# Binding an ABM domain across a strand and a helix

The site on this ABM domain-containing protein from Chloroflexota poses a mixed chemical problem. A target strand offers backbone hydrogen bonds, and the neighbouring helix offers alanines to cover, but arginines and acidic residues lie among these greasy patches. A binder has to accommodate them all at once. Every complex here is a model, and every binding outcome is a prediction drawn from it.

Target sequence: MIVSVLSRKTAITDPDEWDRRAGRLLERLRPLLERQPGFLGIELSHGEGDSMTEVTRWRSLADCQHYVRDGAAATAATISDALLPTAPYPNGAWTRETREVET

Starting minibinder, 91 residues: SFYRVEVEYELDGDELTIVSLSRDGEEIEIDEIEIDLDEVKELLDGDVDFEFIDVVVNVDEDDDVVAVFVEYKVKDDDEEYYAEVIFLLLN

Predicted complex (target, then binder):
């Protein structure tokens, strides 16, 4: 199984505001992700302070890489629209780590 | 919708220059994009070995660049994984 963790700092530190926005964000992300070959699941997490993570799970590395290179920009744009102001780069940059996980 | 395009780049040390983009054999006109790979990897957390793999570009339906991805392979002890820095160019 492949796990991909997308991370960025947000301006949101209030956990109640986070939960409200994350719930609405998942409703927007699900149609984008459920159509992707090999998609197994998504979780959103509020990290320490103003951080966030999106964890996606995939059947294979090839499916994950296809999504990352071809589809993930739309997902990141959706997240940015829901959670972030427009920001100068690089402070607004996203980071992703993709690992194989044995089950 | 966003679309991945074919990328031609030149690499001189840590200076990556995107020289052309194309989709289905048709060139997309862009301003030159320059990327400092050493500066980009500083956005990734860790005191580990980052090996540059590739740069990926997405455009919108009007062929405007909306995302640039810099991909690295990482070796940390006995673990190997992929890492990226993603720049969204939305206004």
């Amino acid at each position: 199984m492949i796990v991909s963790v997308l991370s960025r700092k947000t301006a949101i530190t209030d956990p109640d505001e986070w939960d409200r926005r994350a719930g609405r964000l998942l409703e927007r992300l699900r149609p984008l992700l459920e159509r992707q070959p090999g998609f197994l699941g998504i979780e959103l997490s509020h990290g320490e302070g103003d951080s966030m993570t999106e964890v996606t799970r995939w059947r294979s590395l090839a499916d994950c890489q296809h999504y990352v290179r071809d589809g993930a920009a739309a997902t990141a744009a959706t997240i940015s629209d829901a959670l972030l102001p427009t920001a100068p780069y690089p402070n607004g940059a996203w980071t992703r780590e993709t690992r194989e996980v044995e089950t | 919708s966003f679309y991945r395009v074919e990328v031609e780049y030149e690499l001189d040390g840590d200076e990556l220059t995107i020289v052309s983009l194309s989709r289905d054999g048709e060139e997309i006109e862009i301003d030159e994009i320059e990327i400092d790979l050493d500066e980009v990897k500083e956005l990734l957390d860790g005191d580990v070995d980052f090996e540059f793999i590739d740069v990926v570009v997405n455009v919108d339906e009007d062929d405007d660049v909306v995302a640039v991805f810099v991909e690295y392979k990482v070796k940390d002890d006995d673990e190997e994984y992929y890492a990226e820095v993603i720049f969204l160019l939305l206004n």

The binder's sixth strand pairs with the target strand at W94, R96 and T98, while binder F2, N58, F69 and L88 rest against the helix. Each candidate carries mutations to the template, the best binder so far.

## The paired strands and their flanking loops

The first candidate is L43Q+E84P. Binder L43 grazes target A93 and T95, while E84 lies against target R96 and shares a backbone hydrogen bond with it. The pair is expected to hurt badly, and no reliable complex emerges. Proline lacks the amide hydrogen used in strand pairing, making it the natural suspect, though L43Q may contribute.

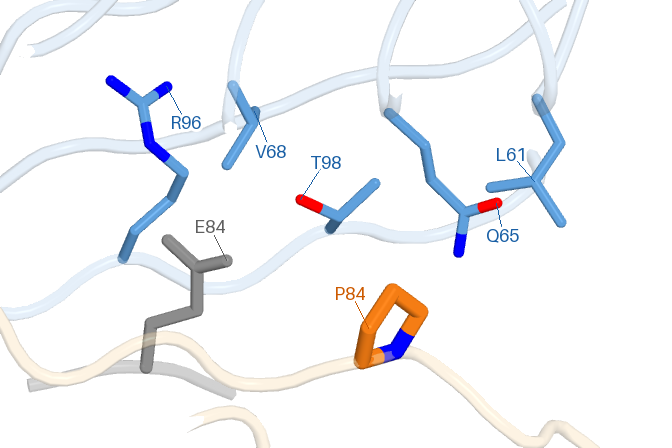
E84P, overlaid on the template's pose near target V68, R96 and T98, with the old side chain gray, the new one orange and the target blue. The close-ups each come from a single predicted structure, whose polar contacts are dashed; the description keeps to bonds found in a majority of the models.

In E71Q+E79K+V85K+F87Y, the two glutamates start out salt-bridged to target R69 and R99, V85 skims target A93 to T95, and F87 covers A93. This is also expected to hurt severely, leaving the binding mode unresolved. Neutralizing one acid and reversing another, both facing arginines, is a plausible cause, but the four effects cannot be separated.

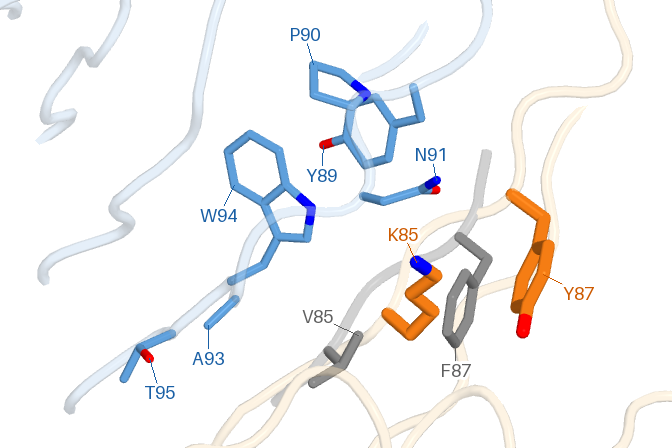
V85K and F87Y beside target A93, W94 and T95.

F2W+F87M replaces the ring lying across target A73, A74 and A77, along with the ring on A93. It is expected to hurt. The binder shifts, W2 settles on target G71, T75 and T78, and M87 finds no lasting partner. Perhaps the indole is too large for the alanine patch.

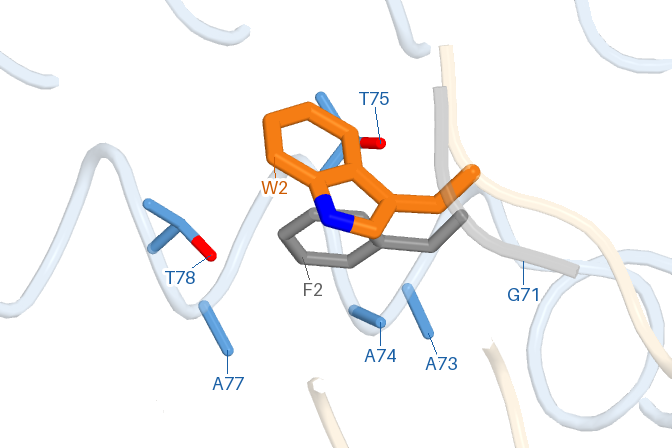
F2W among target G71, A73, A74, T75, A77 and T78.

E84V changes only the binder residue paired with target R96. On its own it is expected to hurt greatly, and the model finds no convincing pose. Valine suits strands and can still make backbone hydrogen bonds, so the likely problem is the loss of a carboxylate beside the arginine.

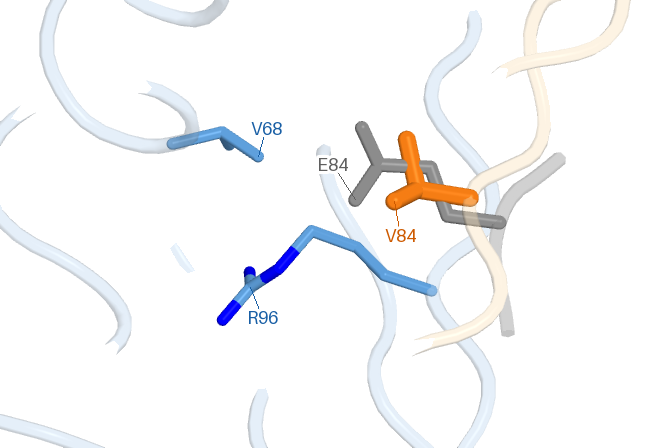
E84V near target V68 and R96.

L89I alters a binder loop residue that has no persistent contact with the target. It is expected to make little difference, and the template stays. Isoleucine is just as detached, although binder L88 now reaches target A73.

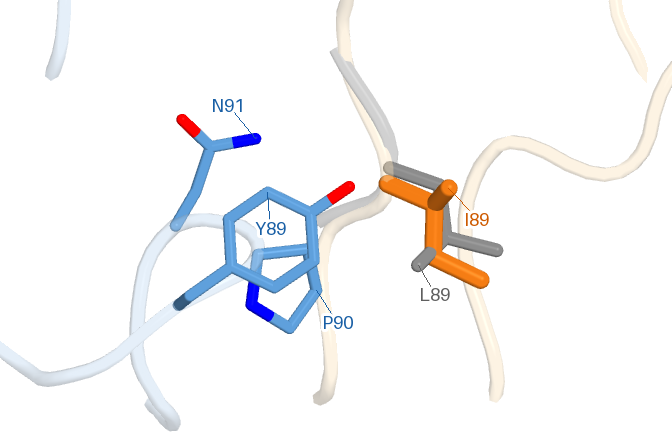
L89I beside target Y89, P90 and N91.

L89W puts a much larger side chain in place of the same unengaged leucine. This is expected to hurt. The tryptophan only brushes target N91, and binder Y81 gains a hydrogen bond to target R99. These contacts do not explain the loss.

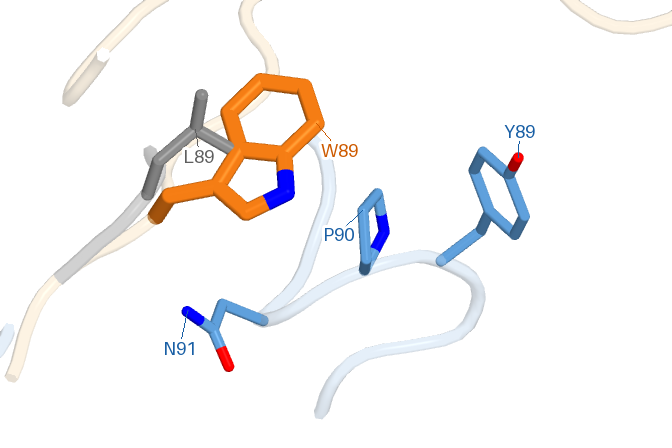
L89W beside target Y89, P90 and N91.

## The helix face and the strand beside it

F2H+A67V+V85F+L88V touches both surfaces. Binder F2 covers the helix alanines, A67 grazes target A73, V85 skims the target strand, and L88 sits against target A76 and W94. The set is expected to hurt heavily, with no dependable placement of the binder. A more polar ring at 2 and a shorter side chain at 88 could both weaken hydrophobic packing, but neither is tested alone.

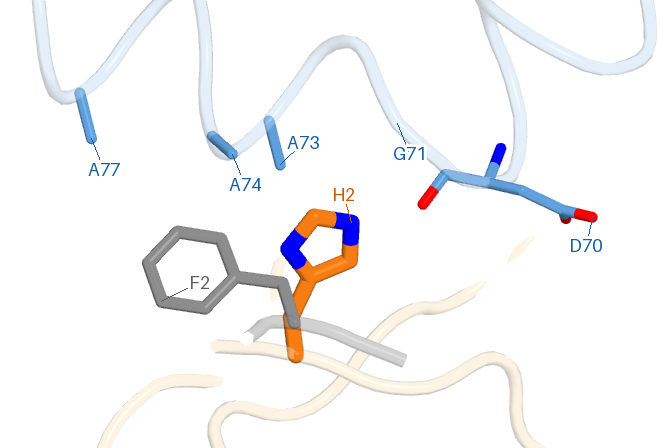
F2H, overlaid on the template's pose near target A73, A74 and A77.

Next is R4D+L43S+E71T+Y82L. Binder R4 lies against target R69 and D70, L43 grazes the target strand, and E71 bridges to R69. Y82 packs on target L61 and pairs with the backbone of T98. Together the mutations are expected to hurt a great deal, and the pose becomes uncertain. Any benefit from removing the positive charge near R69 may be outweighed by losing the E71 bridge and the tyrosine ring.

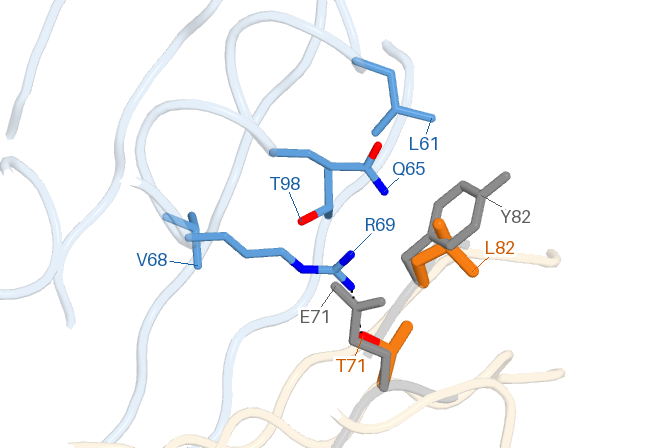
Y82L and E71T near target L61, Q65, V68, R69 and T98.

I86L swaps isomers at a residue that packs on target W94 and hydrogen-bonds to its backbone. It is expected to help, and becomes the template. Leucine keeps both interactions. Binder L88 gains packing on target A77 and a backbone hydrogen bond to G92, and binder L90 adds one to target N91, while N58 loses its packing on A73. Moving the branch outward probably lets the end of the strand sit closer.

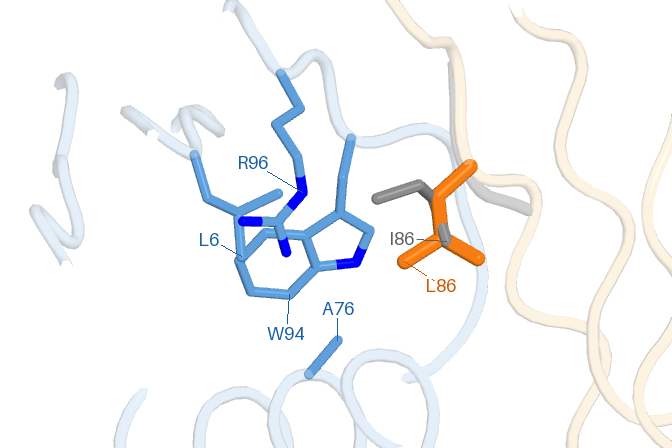
I86L among target L6, A76, W94 and R96.

R4K+F69Y conservatively changes the binder's arginine against target R69 and D70 and its phenylalanine on A73. The pair is expected to hurt. Y69 packs on target V68 and A72 and hydrogen-bonds to the V68 backbone, but K4 scarcely reaches its partners, and binder N58 loses its bond to the R69 backbone. The new contacts apparently fail to repay the lost ones.

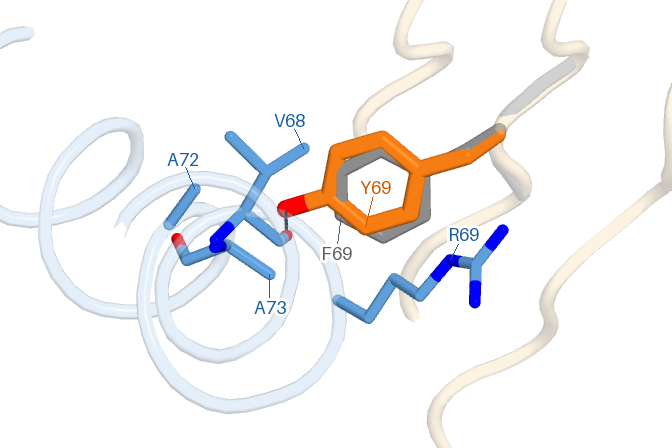
F69Y beside target V68, R69, A72 and A73.

## Around target R96

In A83Q+F87M, the alanine lightly touches target R96 and the phenylalanine covers A93. The predicted effect is about neutral, so neither is kept. Q83 packs on target E97 and hydrogen-bonds to it, while M87 again has no stable contact. Either gain and loss cancel, or neither matters much.

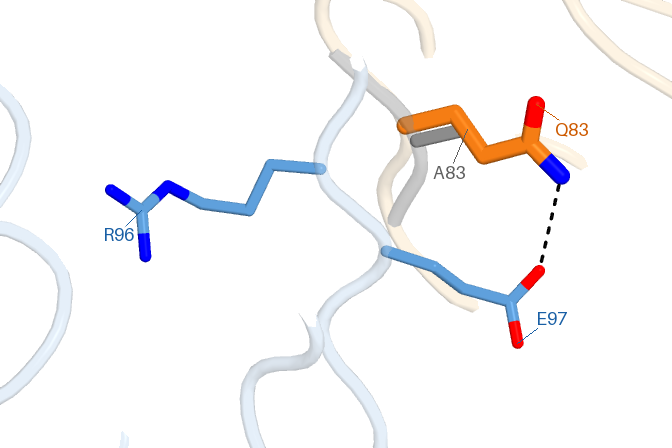
A83Q beside target R96 and E97.

E84D+F87R shortens the acid, which in this template forms a salt bridge with target R96, and replaces the ring on A93. This is expected to help, and both mutations enter the template. D84 retains the bridge, the packing and the backbone bond, whereas R87 just grazes target G92. Credit cannot be divided, but the result fits a need for negative charge at 84 and shows that 87 can do without a ring.

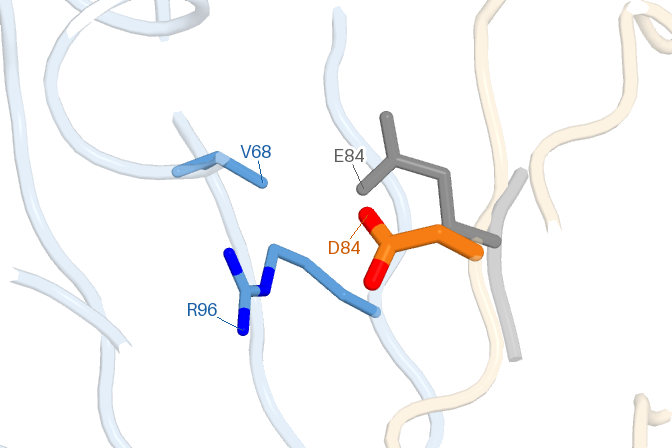
E84D near target V68 and R96.

## The binder's sheet against the helix

N58F+F69Y+Y81H+Y82I changes four contacting residues. N58 bonds to the target R69 backbone and touches A74, and F69 now rests on target V68. Y81 lies on target E97 and R99, hydrogen-bonding to the latter, and Y82 engages L61 and T98. The combination is expected to hurt sharply, and yields no trustworthy complex. Crowding at 58 and the loss of both tyrosines are possible causes.

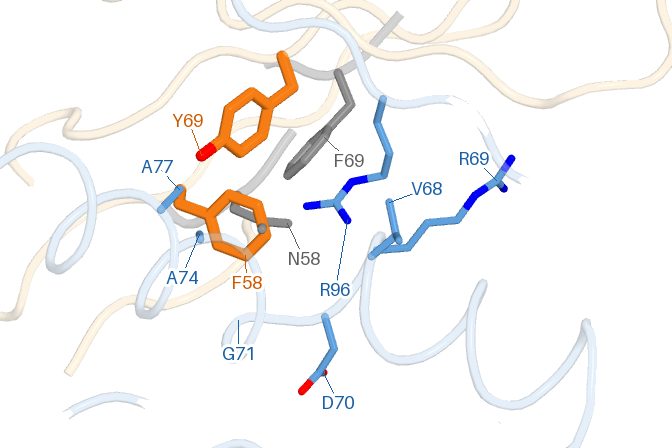
N58F and F69Y near target V68, R69, D70, A74 and R96.

Of the residues changed in D24G+E34T+F50Y+F69N, only F69 steadily touches the target, at V68. The set is expected to help, and all four are carried forward. N69 barely meets target V68 and R96, and the other three remain uninvolved. Binder F2 moves from target G71 and T75 back onto A73 and A77, and L86 reaches A73. A smaller residue at 69 may let the helix seat better, though the remote mutations could act through the binder's fold.

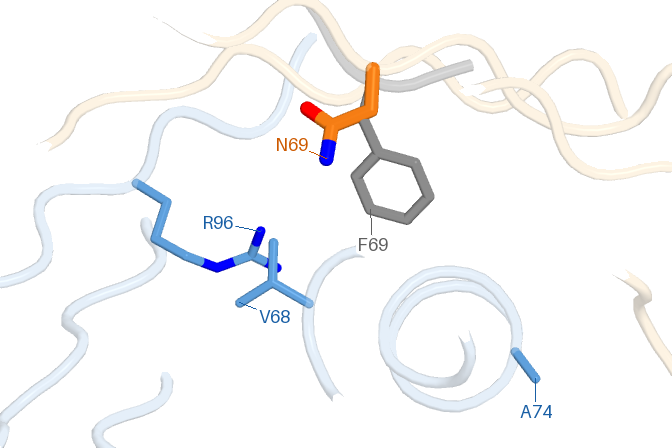
F69N near target V68, A74 and R96.

N58V replaces an asparagine that now packs on target A73. It is expected to hurt. Valine contacts A74 instead, and binder F2 slides off A73 and A77 toward G71 and T75. Its branched shape may disturb how the helix sits on the sheet.

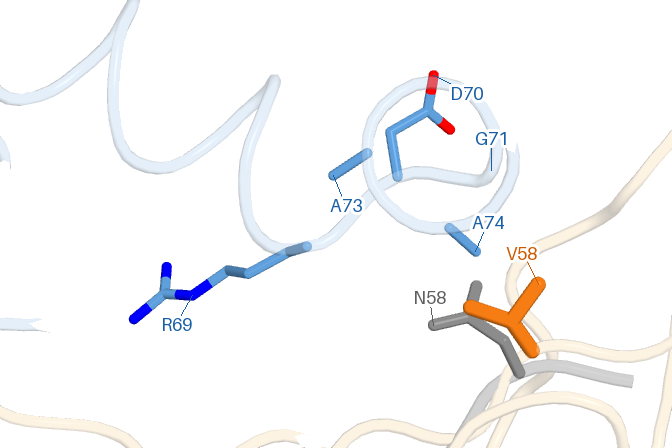
N58V beside target R69, D70, G71, A73 and A74.

## The margins of the interface

L43F+N69T+E79D+A83S alters the binder's salt bridge to target R99 and three light contacts: L43 with A93 and T95, N69 with V68 and R96, and A83 with R96 and E97. This is expected to hurt substantially. Locally it looks reasonable, since F43 packs on A93 and T95, D79 keeps the bridge, and S83 bonds to the R96 backbone. However, T69 disengages, binder F2 leaves target A73 and A77, and R4 loses a salt bridge to target D70. The cost may lie along the helix.

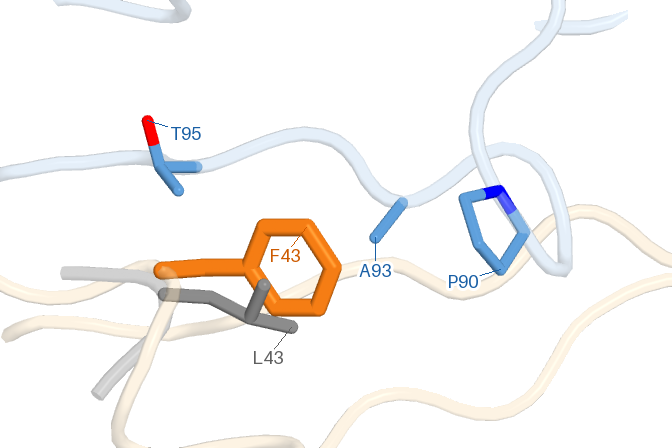
L43F beside target P90, A93 and T95.

I18V+L88F combines a binder position away from the target with the leucine on target A76, A77 and W94. The mutations are expected to hurt. V18 stays out of contact, and F88 keeps A77 and W94 but loses A76. Again F2 leaves A73 and A77 and the R4 bridge breaks, suggesting that the ring fits poorly between helix and strand.

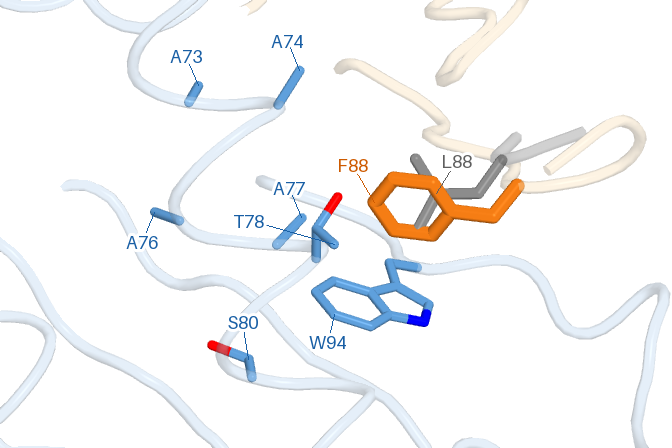
L88F among target A76, A77, S80 and W94.

N58K+Y82D introduces charges where the binder packs on target A73 and L61, with Y82 also paired to T98. It is expected to hurt badly, and no credible pose remains. Both charges would face nonpolar surface, and the lysine would also be near target R69, so either could be responsible.

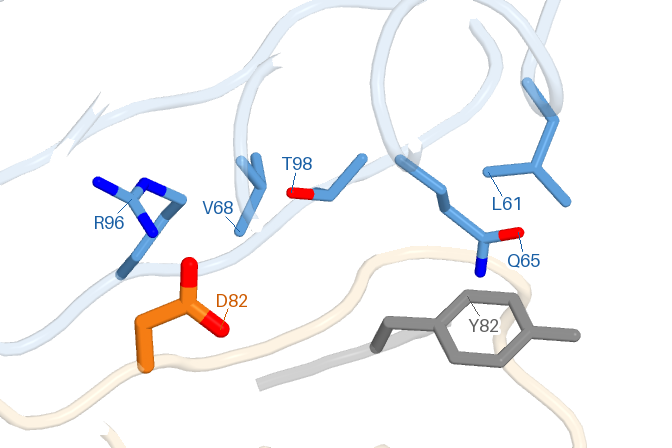
Y82D, overlaid on the template's pose near target L61, Q65, V68 and T98.

## What the target asks of a binder

The best design carries D24G+E34T+F50Y+F69N+E84D+I86L+F87R. It has a confidently modelled interface and is predicted to bind far better than the starting binder.

Final sequence: SFYRVEVEYELDGDELTIVSLSRGGEEIEIDEITIDLDEVKELLDGDVDYEFIDVVVNVDEDDDVVAVNVEYKVKDDDEEYYADVLRLLLN

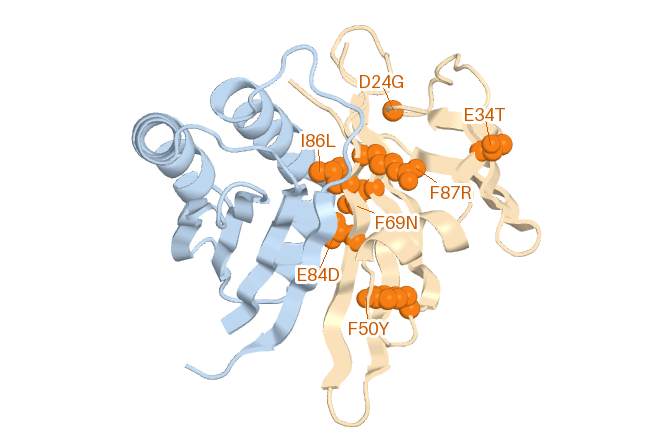
The final complex, with the target pale blue, the binder pale orange and side chains that differ from the start as orange spheres.

The predictions favor an unbroken strand pairing, with binder positions 82, 84 and 86 bonded to target T98, R96 and W94. The clearest side-chain preferences are an acid at 84, facing R96, and leucine over isoleucine at 86. Binder E71 and E79 meet target R69 and R99, R4 bridges to D70, and Y81 and Y82 cover the strand's end and L61, although these were only changed in groups.

Along the helix, the models favor hydrophobic residues of measured size: phenylalanine at 2 over the target alanines, and leucine at 88 between A76, A77 and W94. Asparagine is preferred to valine at 58, and is also present at 69 in the best design. The predictions argue against proline or valine at 84, tryptophan at 89 and, less directly, larger side chains at 2 and 88 or charges facing the nonpolar patches. A new local contact is worth little if it unseats the rest of the interface.